User: The target is a Mor transcription activator domain-containing protein: MKEIRSQQIRRRNNMLSELAELIVEAFVRNGIPREKAVPESEEVAFQLHRRWAGLTFVFPVKDDLARKRLELHILQRYDGSNADKLVQEFGISEGLIYEIVRKHRRQRKDQMTLFDPAA

The starting design is an 82-residue minibinder: SPPLPLDFNKEYTVLQYFELVDKLVDAYLNETDPERRKLLKELIGPTAMVAHFARFKGIPDDTKLKFKSNDDMFAYADKLKQ

Structure prediction before any mutation:
């Protein structure tokens, strides 16, 4: 059961990635540089993930670009008291929002106490 | 205001749904009204999903499809993903 569900999630994530790339190509054909097109297409793919019936899995962790974009949006928008609004807007759990914020605070503290981190 | 590039209740072929993705992206990039930009962006995903999943399942490119809403497109695509 767990392994069958894992295979289903992998197939769904592969199809979402292929769809995102199709959308990237549409943006690029319409004159948007790829580096701008990728985040735009991933926003569209994220909205599909939220709306697509039967999707019980949070956006794939292995898609580092989509995850980084989500994290940046949350960090940009979070004000200390609006997690419930962000849950509705981004379709993610409140716990994930707090994890993202906590991770960011830890990373800032580590950099403040360390000499310039390696690339 | 100009009509959206995708006209609900109009028949399009699977191939035309691929072409509609480009038209929707172009319209979205040129749209200045926030509410219309939101509508256009919300159409890109389900339109691309219909076109891509139909081909993945072997639906011929000249097959005519008609949808009444974004939700209708999502329902069709959900049926196809299996």
């Amino acid at each position: 059961m767990k392994e069958i569900r894992s295979q289903q999630i992998r197939r769904r994530n592969n199809m979402l990635s292929e769809l995102a790339e199709l959308i990237v190509e549409a943006f690029v054909r319409n004159g948007i540089p790829r580096e701008k097109a990728v985040p735009e297409s991933e926003e569209v793919a994220f909205q599909l993930h939220r709306r697509w019936a039967g999707l019980t899995f949070v956006f794939p962790v292995k898609d580092d670009l989509a995850r980084k974009r989500l994290e940046l949006h949350i960090l940009q928008r979070y004000d200390g008291s609006n997690a419930d609004k962000l849950v509705q807007e981004f379709g993610i759990s409140e716990g994930l929002i707090y994890e993202i914020v906590r991770k960011h605070r830890r990373q800032r503290k580590d950099q403040m106490t360390l000499f310039d981190p390696a690339a | 205001s100009p009509p959206l590039p995708l006209d609900f209740n109009k028949e399009y072929t699977v191939l035309q749904y691929f072409e509609l993705v480009d038209k929707l992206v172009d319209a979205y990039l040129n749209e200045t009204d926030p509410e219309r930009r939101k509508l256009l962006k919300e159409l890109i995903g389900p339109t691309a999903m219909v076109a891509h999943f139909a081909r993945f399942k072997g639906i011929p490119d000249d097959t005519k499809l008609k949808f009444k809403s974004n939700d209708d497109m999502f329902a069709y695509a959900d049926k196809l993903k299996q």

How does it sit on the target?

Model: All structures and binding effects here are computed predictions, not measurements. On binder helix 1, Val25, Tyr28 and Leu29 gather around target Phe27, while Asp22 pairs with target Arg29. Helix 2 covers the target's Met15, Leu19 and Ile23, and helix 3 lies against its Leu48, Arg51 and Trp52.

User: Binder Asn70, in helix 3, has no lasting target contact. How does N70V change affinity?

Model: It is predicted to raise it, so this variant becomes the parent for further substitutions. Val70 only grazes target Arg51, which hardly explains the gain.

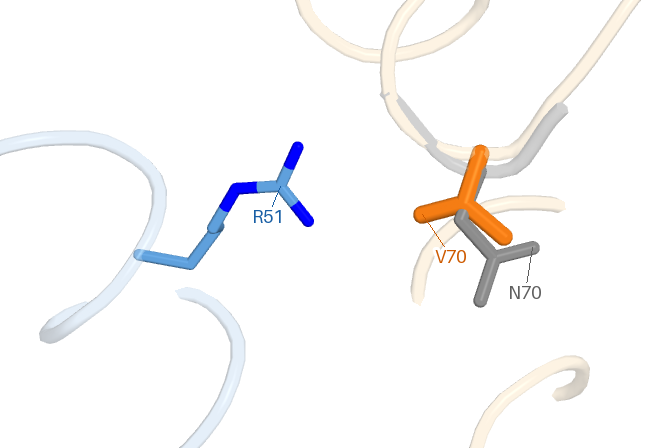
N70V beside target Arg51, with the old side chain gray, the new one orange and the target blue. The close-ups each come from a single predicted structure, whose polar contacts are dashed; the text counts only contacts that most of the models share.

User: Binder Phe53 touches target Met15, Leu19 and Trp52, and binder Phe56 shares that methionine. Does F53L with F56A weaken or strengthen the grip?

Model: Neither: the predicted grip is essentially unchanged, and the parent stays. Leu53 keeps target Met15 and Trp52, Ala56 loses contact, and binder Ala77 reaches the tryptophan. Neither phenylalanine seems essential.

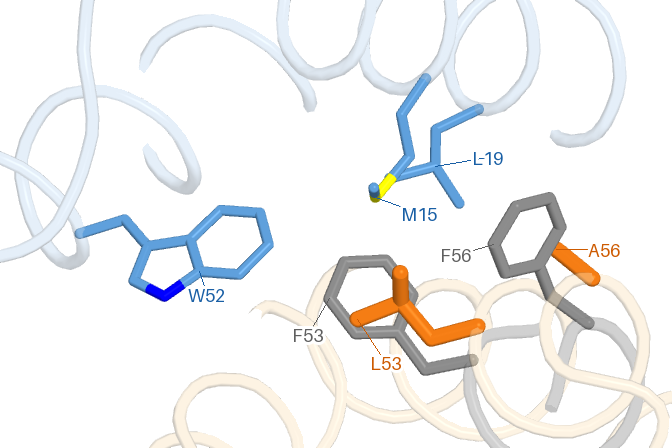
F53L and F56A with target Met15, Leu19 and Trp52.

User: Binder Tyr28 rests on target Phe27 and hydrogen-bonds to Glu40, while binder Pro46 meets target Leu48. How does Y28N with P46M rank?

Model: Far below the parent in predicted binding. Asn28 merely brushes target Phe27 and loses the hydrogen bond. Met46 reaches target Leu48 and Arg51, but binder Phe74 leaves that leucine. Asparagine is probably too short to replace tyrosine, though either substitution could be responsible.

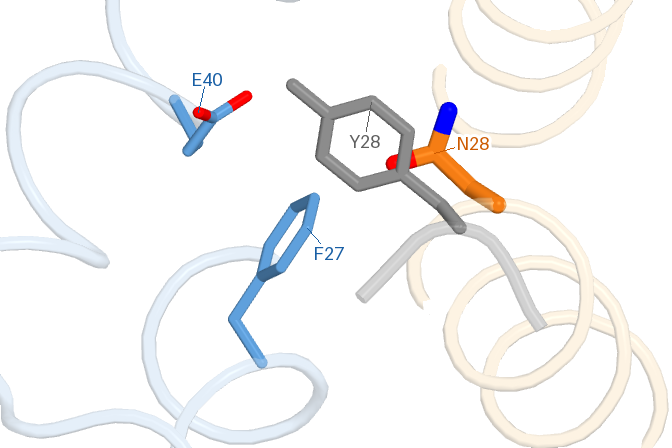
Y28N with target Phe27 and Glu40.

User: Binder His52 hydrogen-bonds to target Glu18 and touches Leu19 and Leu22; binder Phe74 covers target Leu48, Arg51 and Trp52. Describe how H52N with F74L binds.

Model: Much more weakly than the parent, as modelled. Asn52 retains only target Leu22, and Leu74 only target Arg51. Both smaller side chains surrender contacts, so both may contribute.

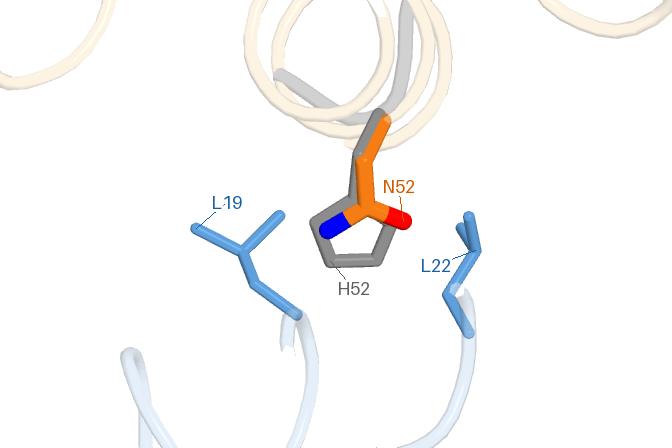
H52N with target Leu19 and Leu22, the parent overlaid on the new pose.

User: Binder Asp22 forms a salt bridge with target Arg29 and a hydrogen bond with Asn30; binder Met49 touches target Leu19. What does D22E with M49L do to affinity?

Model: It is expected to lower it. Glu22 keeps both polar links and adds target Ala26, while Leu49 trades target Leu19 for Leu48 and Trp52. Branched leucine may fit less well than flexible methionine, but its effect is not isolated.

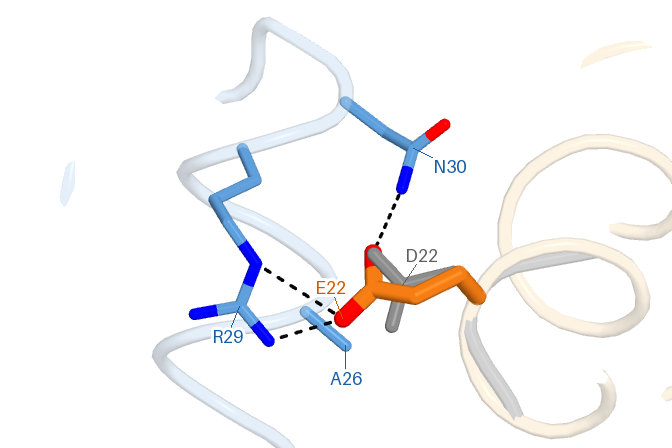
D22E with target Ala26, Arg29 and Asn30, the parent overlaid on the new pose.

User: Binder Leu29 lies against target Phe27, Asn30 and Ile32. Does L29N, paired with F74L at the target's Leu48, Arg51 and Trp52, loosen or tighten the grip?

Model: It greatly loosens the predicted grip. No reliable pose emerges, so new contacts are unknown. Plausibly, two hydrophobic patches suffer at once.

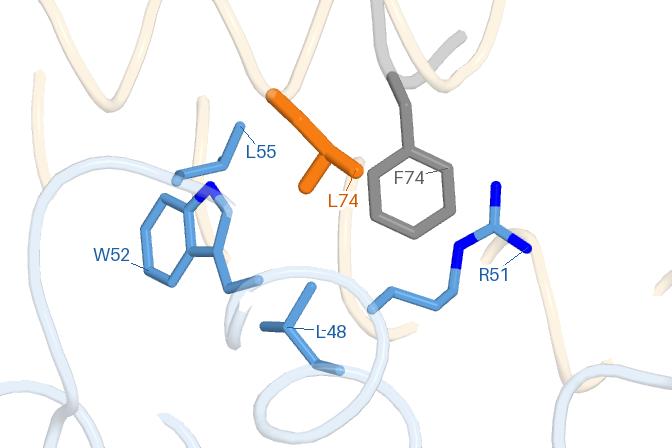
F74L with target Leu48, Arg51, Trp52 and Leu55.

User: Binder Asp22 holds target Arg29 and Asn30, and binder Ile44 touches target Ile23. Where does D22W with I44S rank?

Model: Far below the parent in computed binding, with its placement uncertain. Tryptophan cannot keep the salt bridge and serine offers little hydrophobic surface; either might explain the drop.

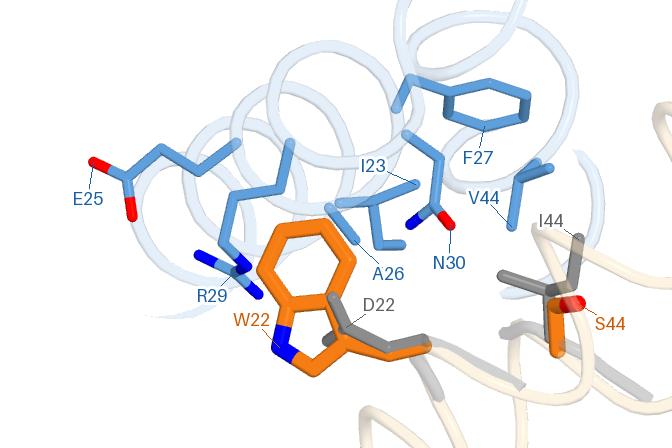
D22W and I44S on the parent's pose, near target Ile23, Arg29 and Asn30.

User: Binder Phe18 rests on target Leu22, and binder Gly45 skims target Ile23, Val44 and Leu48. How does F18H with G45K bind?

Model: Far more weakly than the parent, by prediction, and without a dependable pose. Lysine may not fit where glycine lies so near the target, and histidine is a more polar partner for leucine.

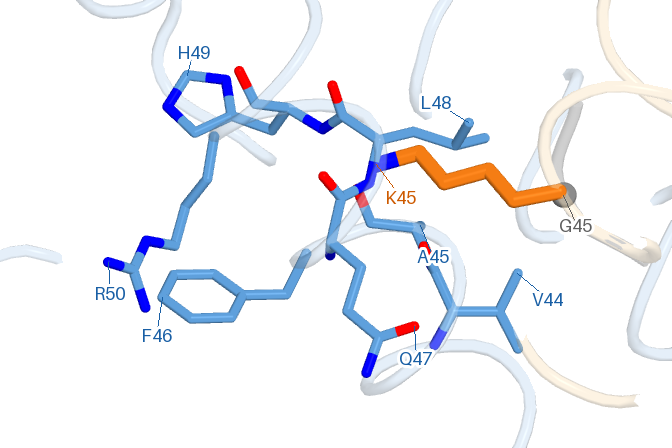
G45K on the parent's pose, near target Val44, Gln47 and Leu48.

User: Binder Val25 nestles among target Ala26, Phe27 and Asn30. How does V25I alone affect affinity?

Model: Predicted affinity falls sharply, and the binder cannot be placed with confidence. Isoleucine adds just one carbon, which suggests a very snug site.

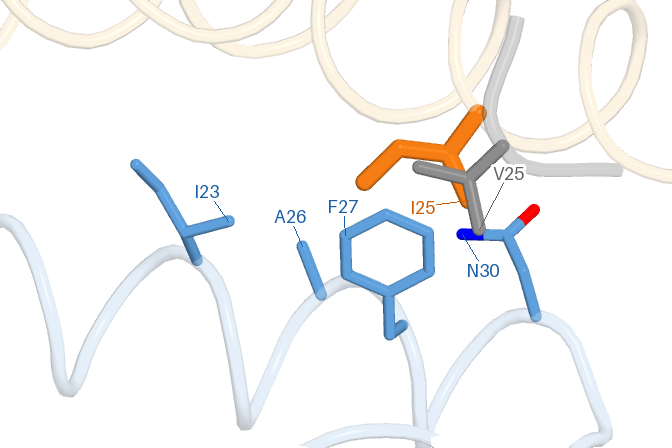
V25I with target Ile23, Ala26, Phe27 and Asn30.

User: Binder Asp26 brushes target Asn30, as binder Val70 does target Arg51. Does D26S with V70D weaken or strengthen the grip?

Model: It strengthens the modelled grip, making this variant the parent. Ser26 still only brushes target Asn30, whereas Asp70 forms a salt bridge with target Arg51. That charge pair is the likelier cause, although the substitutions come together.

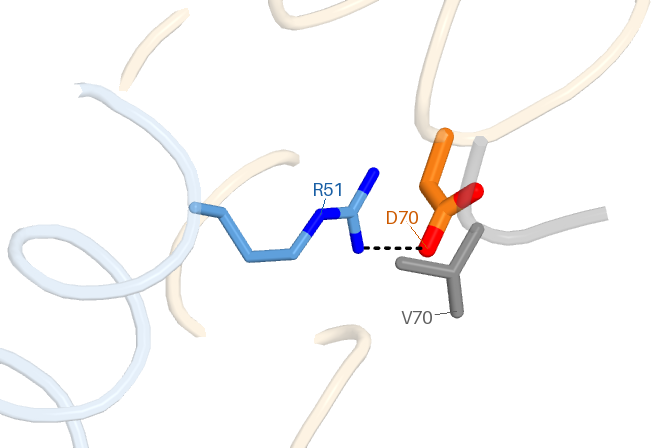
V70D with target Arg51.

User: In this parent, Ile44 touches target Val44, and Phe53 covers target Met15, Leu16, Leu19 and Trp52. How does I44M with F53M rank?

Model: Above the parent in predicted binding, and both substitutions carry forward. Met44 spans target Ile23, Phe27 and Val44, while Met53 keeps just target Met15 and Trp52. The longer reach at position 44 may fill the hydrophobic surface better, but neither substitution is tested alone.

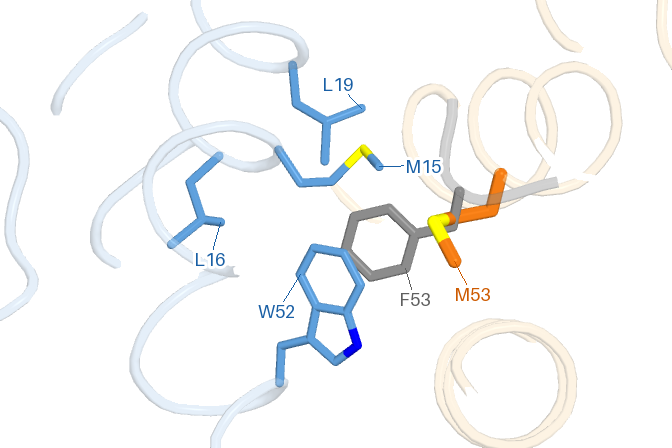
F53M with target Met15, Leu16, Leu19 and Trp52.

User: Binder Val25 still meets target Ala26, Phe27 and Asn30. Describe how V25A binds.

Model: It is expected to bind more weakly than the parent. Ala25 keeps target Ala26 and Phe27 but loses Asn30, which binder Asp22 and Leu29 now contact. Alanine probably underfills the site.

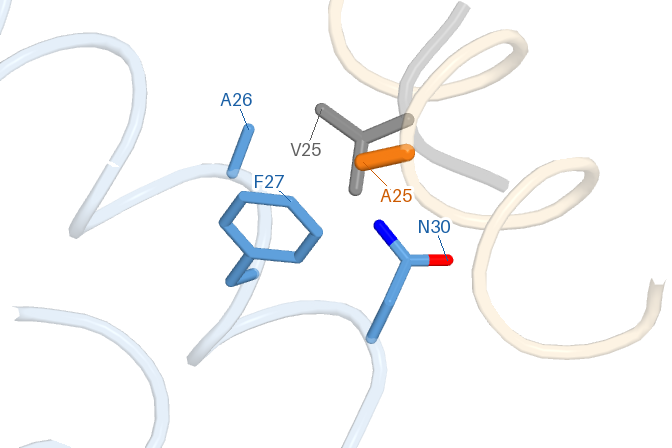
V25A with target Ala26, Phe27 and Asn30.

User: Binder Met44 spans target Ile23, Phe27 and Val44; binder Met49 touches target Leu19, Leu48 and Trp52. How does M44L with M49F change affinity?

Model: It lowers predicted affinity substantially. Leu44 loses target Phe27, Phe49 swaps target Leu48 for Met15, and binder Met53 leaves target Trp52. Despite some new contacts nearby, branched or rigid side chains seem to follow this surface less well than the methionine pair.

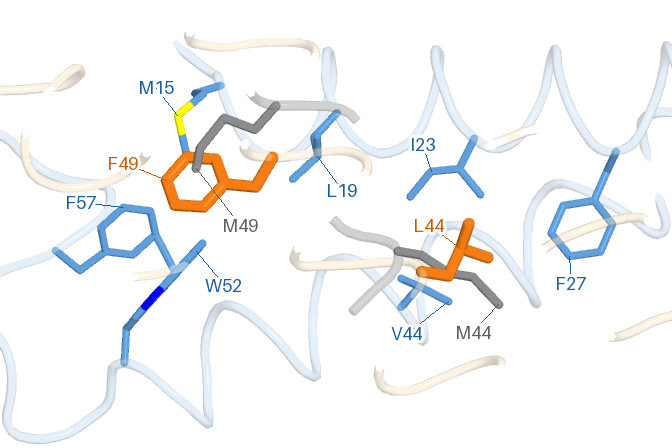
M44L and M49F with target Met15, Leu19, Ile23, Phe27, Val44 and Trp52.

User: Binder Phe18 meets target Leu22, and binder Phe74 covers target Leu48, Arg51 and Trp52. Does F18M with F74W loosen or tighten the grip?

Model: The computed grip is much looser. Met18 has no stable contact, and Trp74 misses target Trp52. Binder Asp70 also loses its salt bridge, and binder Asp78 its hydrogen bond to target Trp52. The larger ring may unsettle helix 3, though position 18 could matter too.

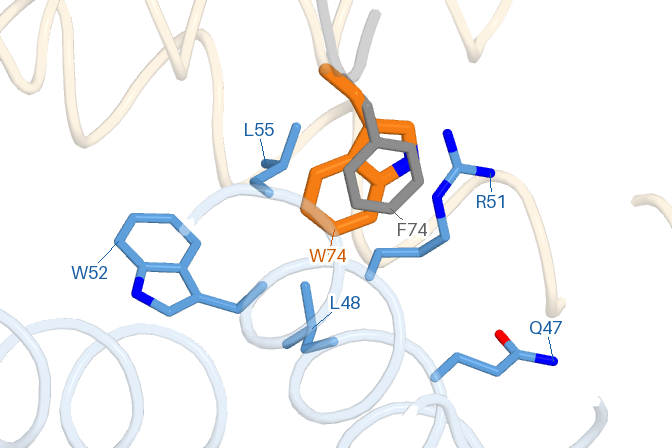
F74W with target Leu48, Arg51 and Trp52.

User: Where does V25L rank, replacing the binder valine against target Ala26, Phe27 and Asn30?

Model: Far below the parent in predicted binding, with no trustworthy pose. Like isoleucine, leucine probably crowds the site.

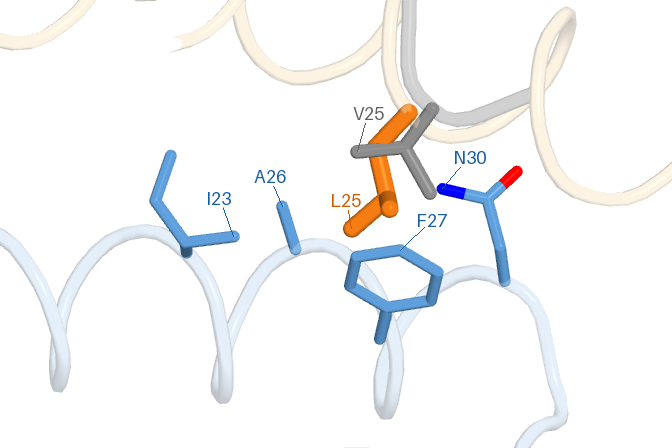
V25L on the parent's pose, with target Ile23, Ala26, Phe27 and Asn30.

User: Binder Leu29 touches target Phe27 and Ile32. How does L29D bind compared with the parent?

Model: Much more weakly, according to the prediction, and its position is unresolved. Putting a charge against those hydrophobic side chains is probably costly.

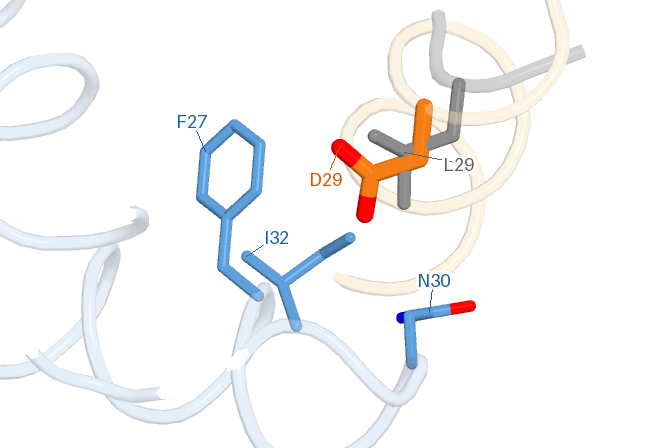
L29D on the parent's pose, with target Phe27, Asn30 and Ile32.

User: Which variant ranks highest overall?

Model: The one carrying D26S, I44M, F53M and N70D relative to the start: SPPLPLDFNKEYTVLQYFELVDKLVSAYLNETDPERRKLLKELMGPTAMVAHMARFKGIPDDTKLKFKSDDDMFAYADKLKQ

It is predicted to bind far better than the starting design, with a confidently modelled interface.

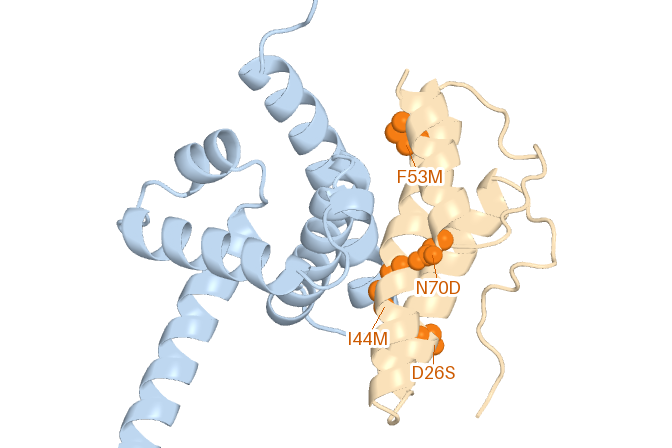
The final complex, target pale blue and binder pale orange, with side chains that differ from the start as orange spheres.

User: What does this target want from a binder?

Model: The predictions favor closely fitted hydrophobic side chains bordered by polar partners. The clearest evidence, from single substitutions, lies around target Phe27: binder position 25 prefers valine to both larger and smaller residues, and position 29 prefers leucine to aspartate.

Paired substitutions suggest flexible methionines at binder positions 44 and 49, phenylalanines at 18 and 74, and room-saving glycine at 45. Positions 53 and 56 appear more tolerant.

Around that core, the favored design pairs binder Asp22 with target Arg29, binder Asp70 and Asp71 with target Arg51, and binder Lys41 with target Glu40 and Glu43. Binder Tyr28, His52 and Asp78 hydrogen-bond to target Glu40, Glu18 and Trp52, respectively.

In the binder, the predictions argue against extra bulk at 25 and a negative charge at 29. Less certainly, they also disfavor a long side chain at 45, resizing Phe74, and shortening Tyr28 or His52 to asparagine.